# Side-chain swaps in a nanobody designed against a sigma 54-interacting transcriptional regulator

The target was a sigma 54-interacting transcriptional regulator from Enterobacteriaceae, possibly a single domain of the full protein. The site was a largely helical surface, where leucines lay alongside glutamines, an arginine and a tyrosine.

Target sequence: LNVLISGETGTGKELVAKAIHEASPRAVNPLVYLNCAALPESVAESELFGHVKGAVTGAISNRSGKFEMADNGTLFLDEIGELSLALQAKLLRVLQYGDIQRVGDDRSLRVDVRVLAAT

Starting nanobody (VHH) sequence: QVQLQESGGGLVQAGGSLRLSCKASGITSSPSFATWYRQAPGKERELVALISTILPPRTVDSVKGRFTISRDNVQNTVYLEMNNLKPEDTAVYYCNAVFRSVRGEYWGQGTQVTVSS

Structure prediction before any mutation:
């Protein structure tokens, strides 16, 4: 269900991820991208999992994360090794069970996301 | 059912070494991933190291080069090798594990590590 793509940076991993998605039963559903190296940790957590109003500085409204955007589809996470250790642990739990929590929220949301990860 | 038990803590002089063990019982499969945390008196629990089936093992920067996480799937045990210990490493160390076959995450009760100067 989940796939790890290994290879050197800039070697067409995005094209491989797109090909995997288009060859899959999820091809008509979203393919969502995130480059983990481009973001500070606090922003990366909110991008991945979303947040509730007031959960972080500047959070004036609830916001869905990339996992919610990719529900029933595919999420491509490039440079996954650049995430903090804490975020890697949180991500691994999501990959295992399919439950996410928005930052600042105790409730779990179930998602059905195929994850393609690249290092 | 599933229980994690830490062992290997104790009192050690600065510069010394310890190896912590986290043995899982009540389950035959190995964890999808495991982490070590530590909590010093008056401080919040902090993540120290992570090992998984997907990502390379990794430690936080403050112990980089001194601590190594590893595992033995036959003995269903996760290890934390701690070298060149410093007084600031003094804490209760906890293991945490997540398994494919049983939903939930499991914690041990902790083992005390004390590093004297």
């Amino acid at each position: 269900l989940n796939v790890l793509i290994s290879g050197e940076t800039g070697t067409g991993k995005e094209l491989v991820a797109k090909a995997i998605h288009e060859a899959s039963p999820r091809a008509v559903n979203p393919l969502v991208y995130l480059n983990c190296a481009a973001l500070p940790e606090s922003v990366a957590e909110s991008e991945l999992f979303g947040h509730v109003k007031g959960a972080v500085t500047g959070a004036i409204s609830n916001r869905s994360g990339k996992f919610e955007m990719a529900d029933n589809g595919t999420l491509f996470l490039d440079e996954i090794g650049e995430l903090s250790l804490a975020l890697q642990a949180k991500l691994l739990r999501v990959l295992q069970y399919g439950d996410i929590q928005r930052v600042g929220d105790d409730r779990s949301l179930r998602v059905d996301v195929r994850v393609l990860a690249a290092t | 059912q599933v229980q994690l038990q830490e062992s290997g803590g104790g009192l050690v002089q600065a510069g010394g070494s310890l190896r912590l063990s986290c043995k899982a019982s009540g389950i035959t499969s190995s964890p999808s991933f495991a982490t070590w945390y530590r909590q010093a008196p008056g401080k919040e629990r902090e993540l120290v190291a992570l090992i998984s089936t997907i990502l390379p093992p990794r430690t936080v920067d403050s112990v980089k080069g001194r601590f190594t996480i590893s595992r033995d799937n036959v003995q269903n045990t996760v290890y934390l090798e701690m070298n060149n210990l410093k007084p600031e490493d003094t804490a209760v160390y906890y293991c945490n594990a997540v398994f494919r076959s049983v939903r939930g995450e499991y914690w041990g009760q902790g083992t005390q590590v004390t590093v004297s100067s």

Residues were numbered sequentially along each chain, not by an antibody scheme. All structures and outcomes below were computed, and none was verified by experiment. Each design was made from, and compared with, the best one so far, termed the baseline. All swaps were in the binder.

## 1. p.Leu55Gln

When p.Leu55Gln was introduced, the predicted complex was far weaker. Leu55, in CDR2, had rested against target Gln88 and Leu92, whereas the variant could not be placed reliably on the target. A polar amide was probably a poor substitute for a hydrocarbon side chain here. Leu55 was retained.

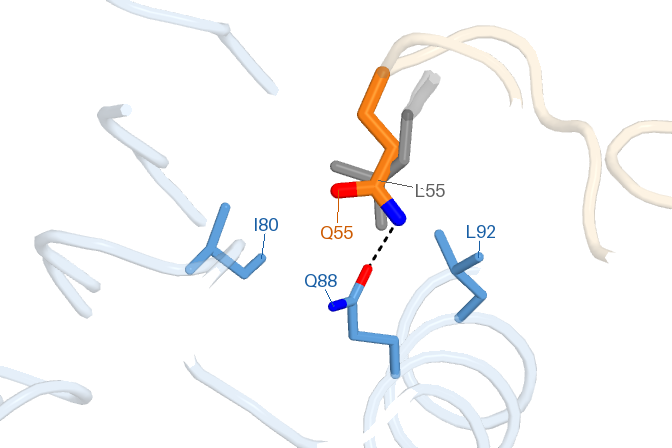
Close-up of p.Leu55Gln, with the old side chain in gray, the new one in orange and target Ile80, Gln88 and Leu92 in blue. Throughout, dashed lines are the polar contacts of just the one model drawn; a bond that most other predictions lack is treated as absent in the text.

## 2. p.Leu50Met

Predicted engagement of the target by the p.Leu50Met variant was essentially unchanged. Like leucine, methionine at this CDR2 position covered target Leu85, Gln88, Ala89 and Leu92. Binder Leu55 newly reached target Ile80, while binder Ser52 left Leu92. One nonpolar chain apparently stood in for the other without net gain, and the swap was not kept.

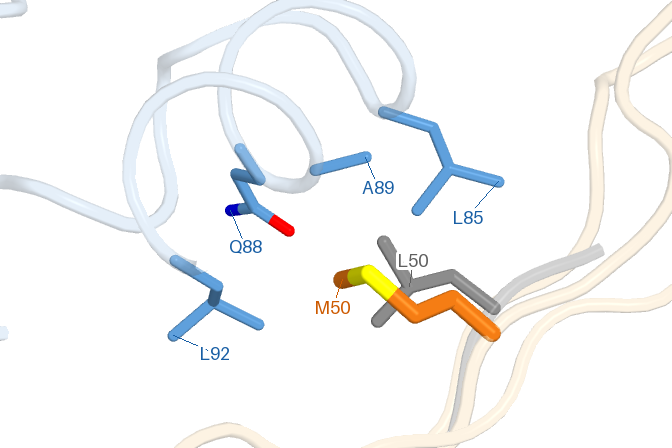
Close-up of p.Leu50Met with target Leu85, Gln88, Ala89 and Leu92.

## 3. p.Phe33Asp

The computed verdict on p.Phe33Asp was roughly unchanged binding. Phe33, in CDR1, had lain against target Leu92 and Arg93. Aspartate touched both and added a salt bridge to Arg93. Binder Val98 also met Arg93, but binder Arg58 lost its hydrogen bond to the backbone of target Leu83. The charge pair may only have offset these changes and the missing ring. Phe33 stayed.

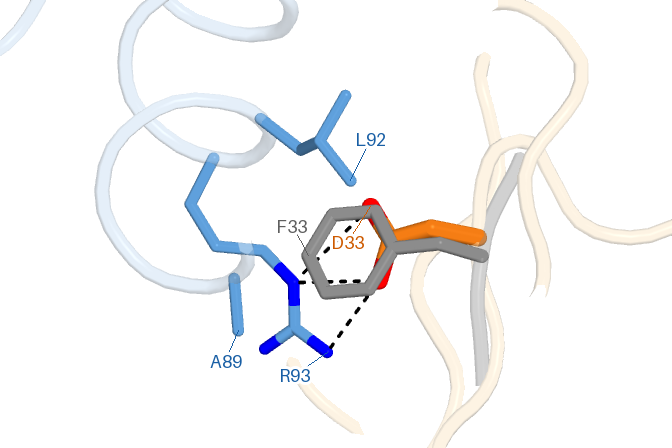
Close-up of p.Phe33Asp with target Ala89, Leu92 and Arg93.

## 4. p.Ser52Leu

The binder with p.Ser52Leu was expected to bind far less avidly than the baseline. The small CDR2 serine had sat against target Leu92, and no dependable binding mode emerged with leucine. Although a leucine pair can be favorable, there may have been no room for the larger chain. The swap was discarded.

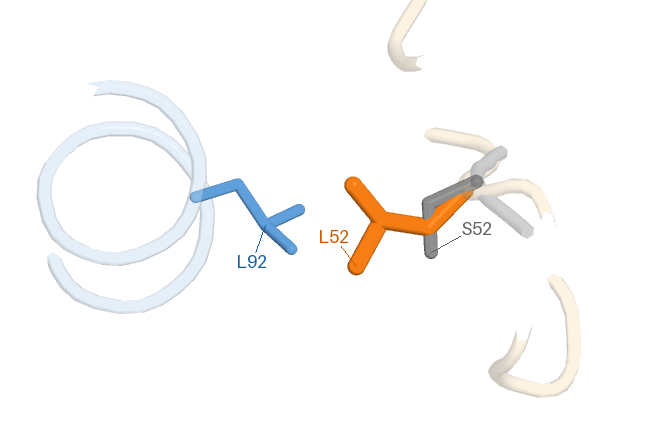
Close-up of p.Ser52Leu, laid onto the earlier design's pose, with target Leu92.

## 5. p.Ile54Phe

In the model, the p.Ile54Phe variant seemed to bind more strongly than the baseline. Ile54, in CDR2, had touched only target Leu92. Phenylalanine kept that contact and extended to target Leu95, Asn2 and the strand residues Val3, Leu4, Val115 and Ala117. Its ring probably buried a mostly hydrophobic surface between helix and strands that isoleucine had left unused. This design became the baseline.

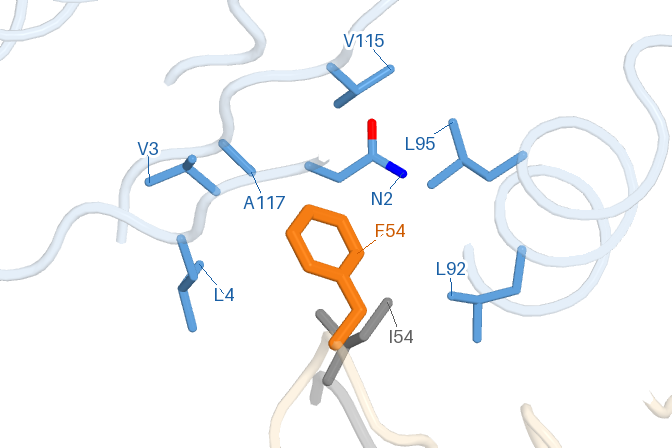
Close-up of p.Ile54Phe with target Asn2, Val3, Leu4, Leu92, Leu95, Val115 and Ala117.

## 6. p.Leu50Met

When p.Leu50Met was introduced alongside Phe54, the modelled complex was weaker. Methionine preserved leucine's contacts with target Leu85, Ala89 and Leu92 and added Gln88, but binder Ser52 again parted from Leu92. Because that loss had also accompanied the neutral result in design 2, the contacts did not explain the difference. The effect of the swap apparently depended on its neighbors, and Leu50 remained.

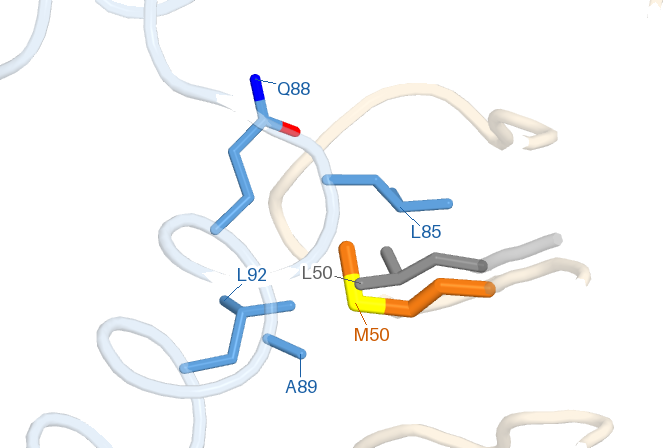
Close-up of p.Leu50Met with target Leu85, Gln88, Ala89 and Leu92.

## 7. p.Leu55Thr

Predicted engagement by the p.Leu55Thr variant waned sharply. In this baseline, Leu55 nestled against target Ile80, Gln88 and Leu92. With threonine, the position of the binder on the target became uncertain. Being shorter and more polar, threonine presumably could not fill the same nonpolar space. It was not adopted.

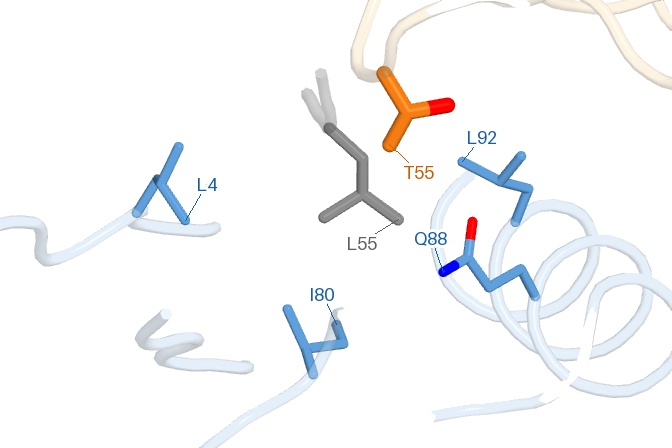
Close-up of p.Leu55Thr with target Leu4, Ile80, Gln88 and Leu92.

## 8. p.Arg58Gly

The computed verdict on p.Arg58Gly was improved binding. Arg58, in CDR2, had leaned on target Leu85 and hydrogen-bonded to Gln88 and the Leu83 backbone, while glycine merely grazed Leu85. Binder Leu50 gained contact with Gln88. In CDR3, Val98 lost its packing against target Tyr97, and Phe99 and Val102 lost their backbone hydrogen bonds to it.

These mostly lost contacts did not account for the gain. Removing a long side chain may have relieved crowding or let the binder settle differently. Gly58 joined Phe54 in the baseline.

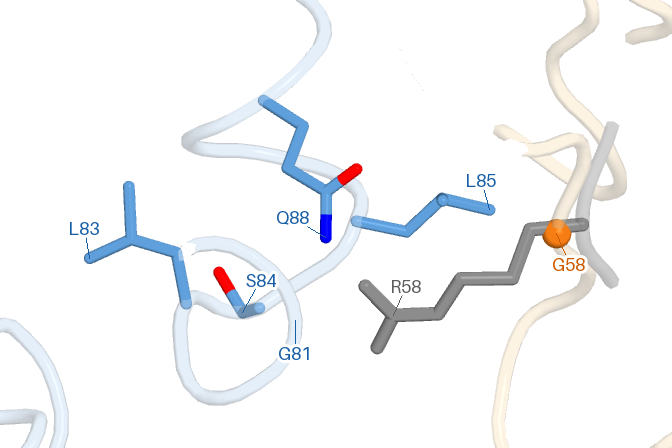
Close-up of p.Arg58Gly with target Gly81, Leu83, Ser84, Leu85 and Gln88.

## 9. p.Leu55Val

The binder with p.Leu55Val was predicted to bind much less avidly than the baseline. Valine only brushed target Ile80, Gln88 and Leu92, against which leucine had packed. Binder Phe54 also lost target Val115, and binder Pro56 lost Leu4. New contacts, from framework Leu47 to target Ala86 and from binder Val98 and Arg103 to Tyr97, did not compensate. Nonpolar character thus seemed insufficient without leucine's reach, and Leu55 was kept.

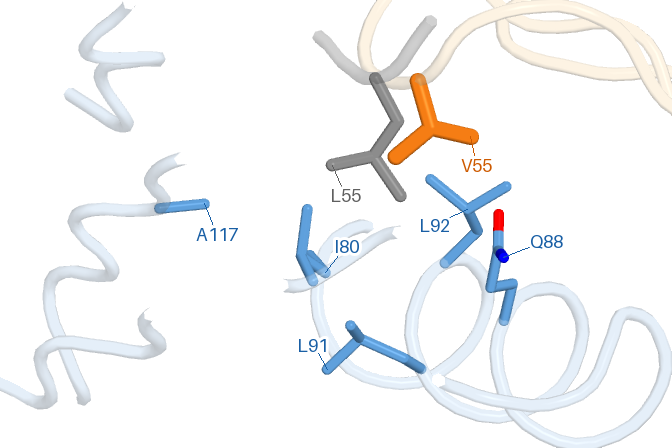
Close-up of p.Leu55Val with target Ile80, Gln88, Leu91, Leu92 and Ala117.

## 10. p.Gly58Met

The p.Gly58Met variant appeared, by computation, to bind far less strongly than the baseline. Methionine pressed on target Leu85, which glycine had hardly reached, and the Tyr97 contacts of binder Val98, Phe99 and Val102 returned. However, binder Phe54 lost target Val115. Since arginine and methionine both fared worse than glycine, bulk seemed a likelier liability than charge alone. Gly58 stayed.

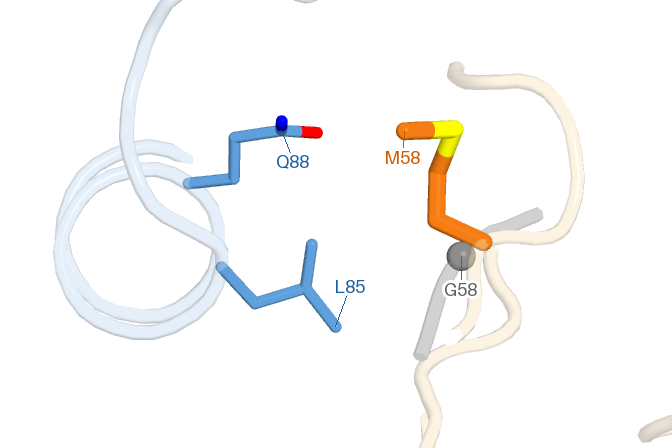
Close-up of p.Gly58Met with target Leu85 and Gln88.

## 11. p.Glu105Asp

When p.Glu105Asp was introduced, the predicted complex was about as tight as before. Glu105, in CDR3, had formed a salt bridge with target Arg93 and had both packed against and hydrogen-bonded to Tyr97. The shorter aspartate kept only the salt bridge, suggesting that the charge pair mattered more than the tyrosine contacts. The baseline was unchanged.

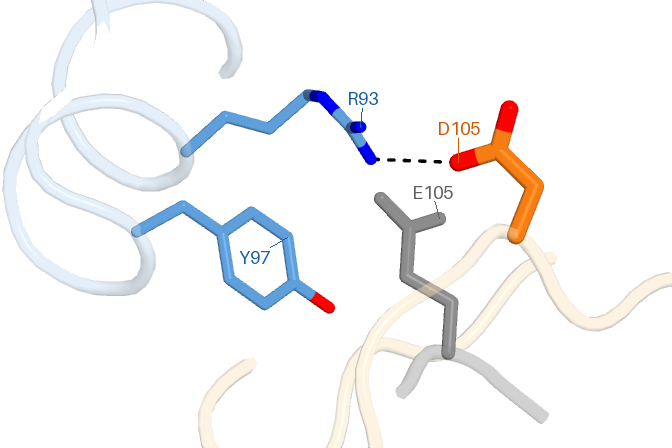
Close-up of p.Glu105Asp with target Arg93 and Tyr97.

## 12. p.Leu55Tyr

Modelled engagement by the p.Leu55Tyr variant fell steeply. Tyrosine retained leucine's contacts with target Ile80, Gln88 and Leu92, reached Leu91 and hydrogen-bonded to the Ile80 backbone. Binder Leu47 gained target Ala86. Meanwhile, binder Phe54 gained Ile80 but lost Asn2, Val3 and Val115. The larger ring probably displaced its neighbor from the strand surface, at a cost exceeding its own gains. The swap was dropped.

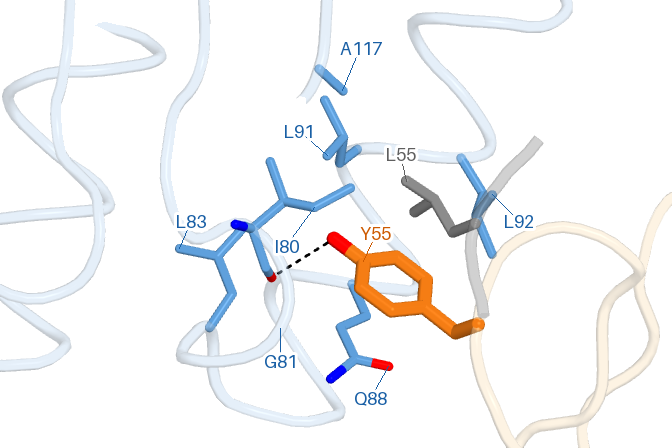
Close-up of p.Leu55Tyr with target Ile80, Gly81, Leu83, Gln88, Leu91, Leu92 and Ala117.

## 13. p.Leu50Ile

The predicted verdict on p.Leu50Ile was little change in binding. Isoleucine held on to target Leu85 and Ala89 but gave up leucine's contacts with Gln88 and Leu92. Those may have been dispensable because binder Leu55 covered the same residues in the baseline. With no advantage from the swap, Leu50 remained.

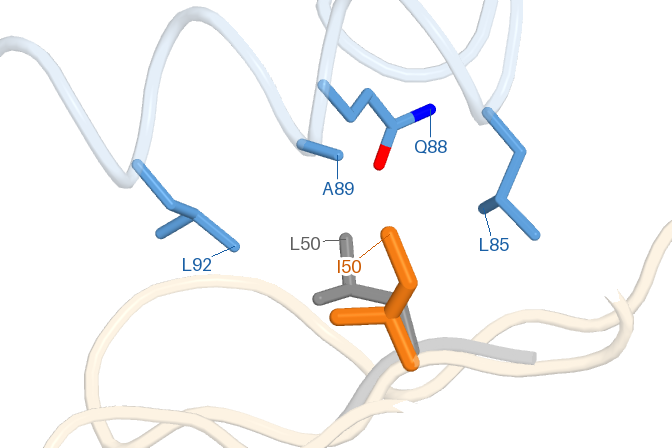
Close-up of p.Leu50Ile with target Leu85, Gln88, Ala89 and Leu92.

## 14. p.Ser32Phe

The binder with p.Ser32Phe was expected to bind more avidly than the baseline. Ser32, in CDR1, had initially hydrogen-bonded to target Gln96 but by this stage scarcely touched it. Phenylalanine lay across target Leu92, Leu95 and Gln96, and binder Arg100 gained a hydrogen bond to Gln96. The ring likely extended the hydrophobic cover over the leucines already contacted by binder Phe54. Phe32 was carried forward with Phe54 and Gly58.

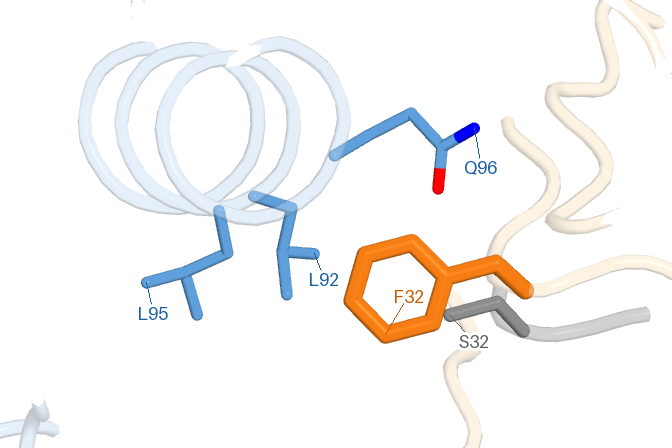
Close-up of p.Ser32Phe with target Leu92, Leu95 and Gln96.

## 15. p.Arg100Phe

In the prediction, the p.Arg100Phe variant seemed to bind less strongly than the baseline. Arg100, in CDR3, had hydrogen-bonded to target Gln96, which phenylalanine could do only through the backbone. Binder Arg103 gained packing against target Tyr97, but binder Asn96 lost its hydrogen bond to Arg93. This polar part of the interface appeared to offer a ring little to bury. Arg100 was retained.

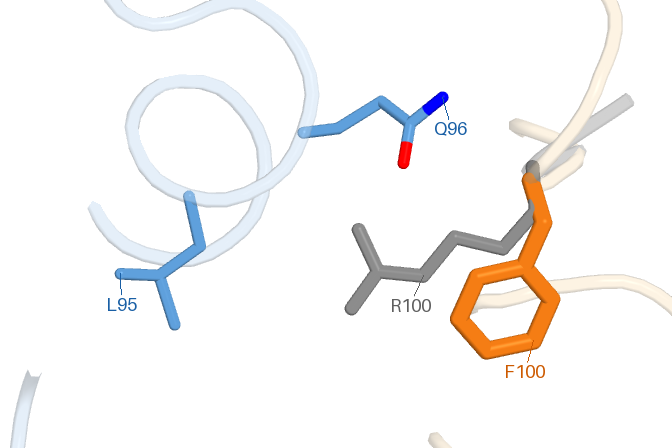
Close-up of p.Arg100Phe with target Leu95 and Gln96.

## 16. p.Asn96Glu

When p.Asn96Glu was introduced, the computed complex was of much the same strength. At this CDR3 position, a hydrogen bond to target Arg93 became a salt bridge. The baseline already paired Arg93 with binder Glu105, so another acid may have added too little to repay the cost of shedding its water. The swap was not kept.

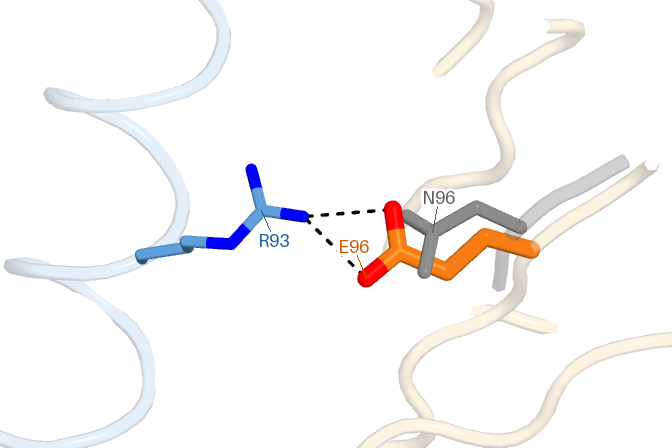
Close-up of p.Asn96Glu with target Arg93.

## 17. p.Glu105Ile

Predicted engagement by the p.Glu105Ile variant declined. Glutamate had lain along target Arg93 and formed a salt bridge with it, whereas isoleucine rested on Tyr97. Binder Asn96 also lost its hydrogen bond to Arg93. Added packing of binder Leu47 on target Ala86 and binder Val98 on Tyr97 did not make up the deficit. Given the tolerance of aspartate in design 11, loss of the negative charge was the probable cause. Glu105 stayed.

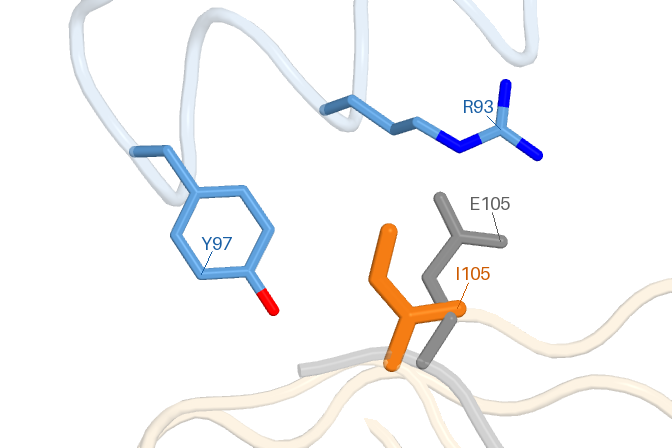
Close-up of p.Glu105Ile with target Arg93 and Tyr97.

## Final design and preferences of the target

The best overall was design 14, p.Ser32Phe + p.Ile54Phe + p.Arg58Gly. It was predicted to bind far better than the starting nanobody, through a confidently modelled interface.

Final sequence: QVQLQESGGGLVQAGGSLRLSCKASGITSSPFFATWYRQAPGKERELVALISTFLPPGTVDSVKGRFTISRDNVQNTVYLEMNNLKPEDTAVYYCNAVFRSVRGEYWGQGTQVTVSS

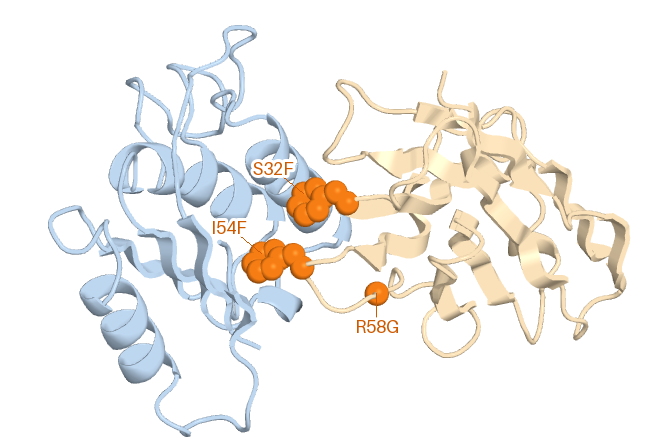
The whole final complex, with the target in pale blue, the binder in pale orange and side chains differing from the start as orange spheres.

The predictions favored a hydrophobic core around target Leu92. Phenylalanine suited binder position 54, where it reached from the helix to the strands, and position 32, where it covered Leu92, Leu95 and Gln96. Position 55 needed leucine against target Ile80, Gln88 and Leu92, as the shorter, larger and polar alternatives all fared far worse. Position 50 accepted leucine or isoleucine, while methionine was unfavorable once Phe54 was present.

At the polar edge, the predictions favored an acid at binder position 105 to pair with target Arg93, and arginine over phenylalanine at position 100 beside Gln96. Further acids at binder positions 33 or 96 brought no clear benefit.

Elsewhere, the models favored small residues, namely serine at binder position 52 and glycine at 58. The changes to avoid were added bulk at these positions, removal of the acid facing target Arg93, and swaps that won local contacts while drawing binder Phe54 away from the target's strands.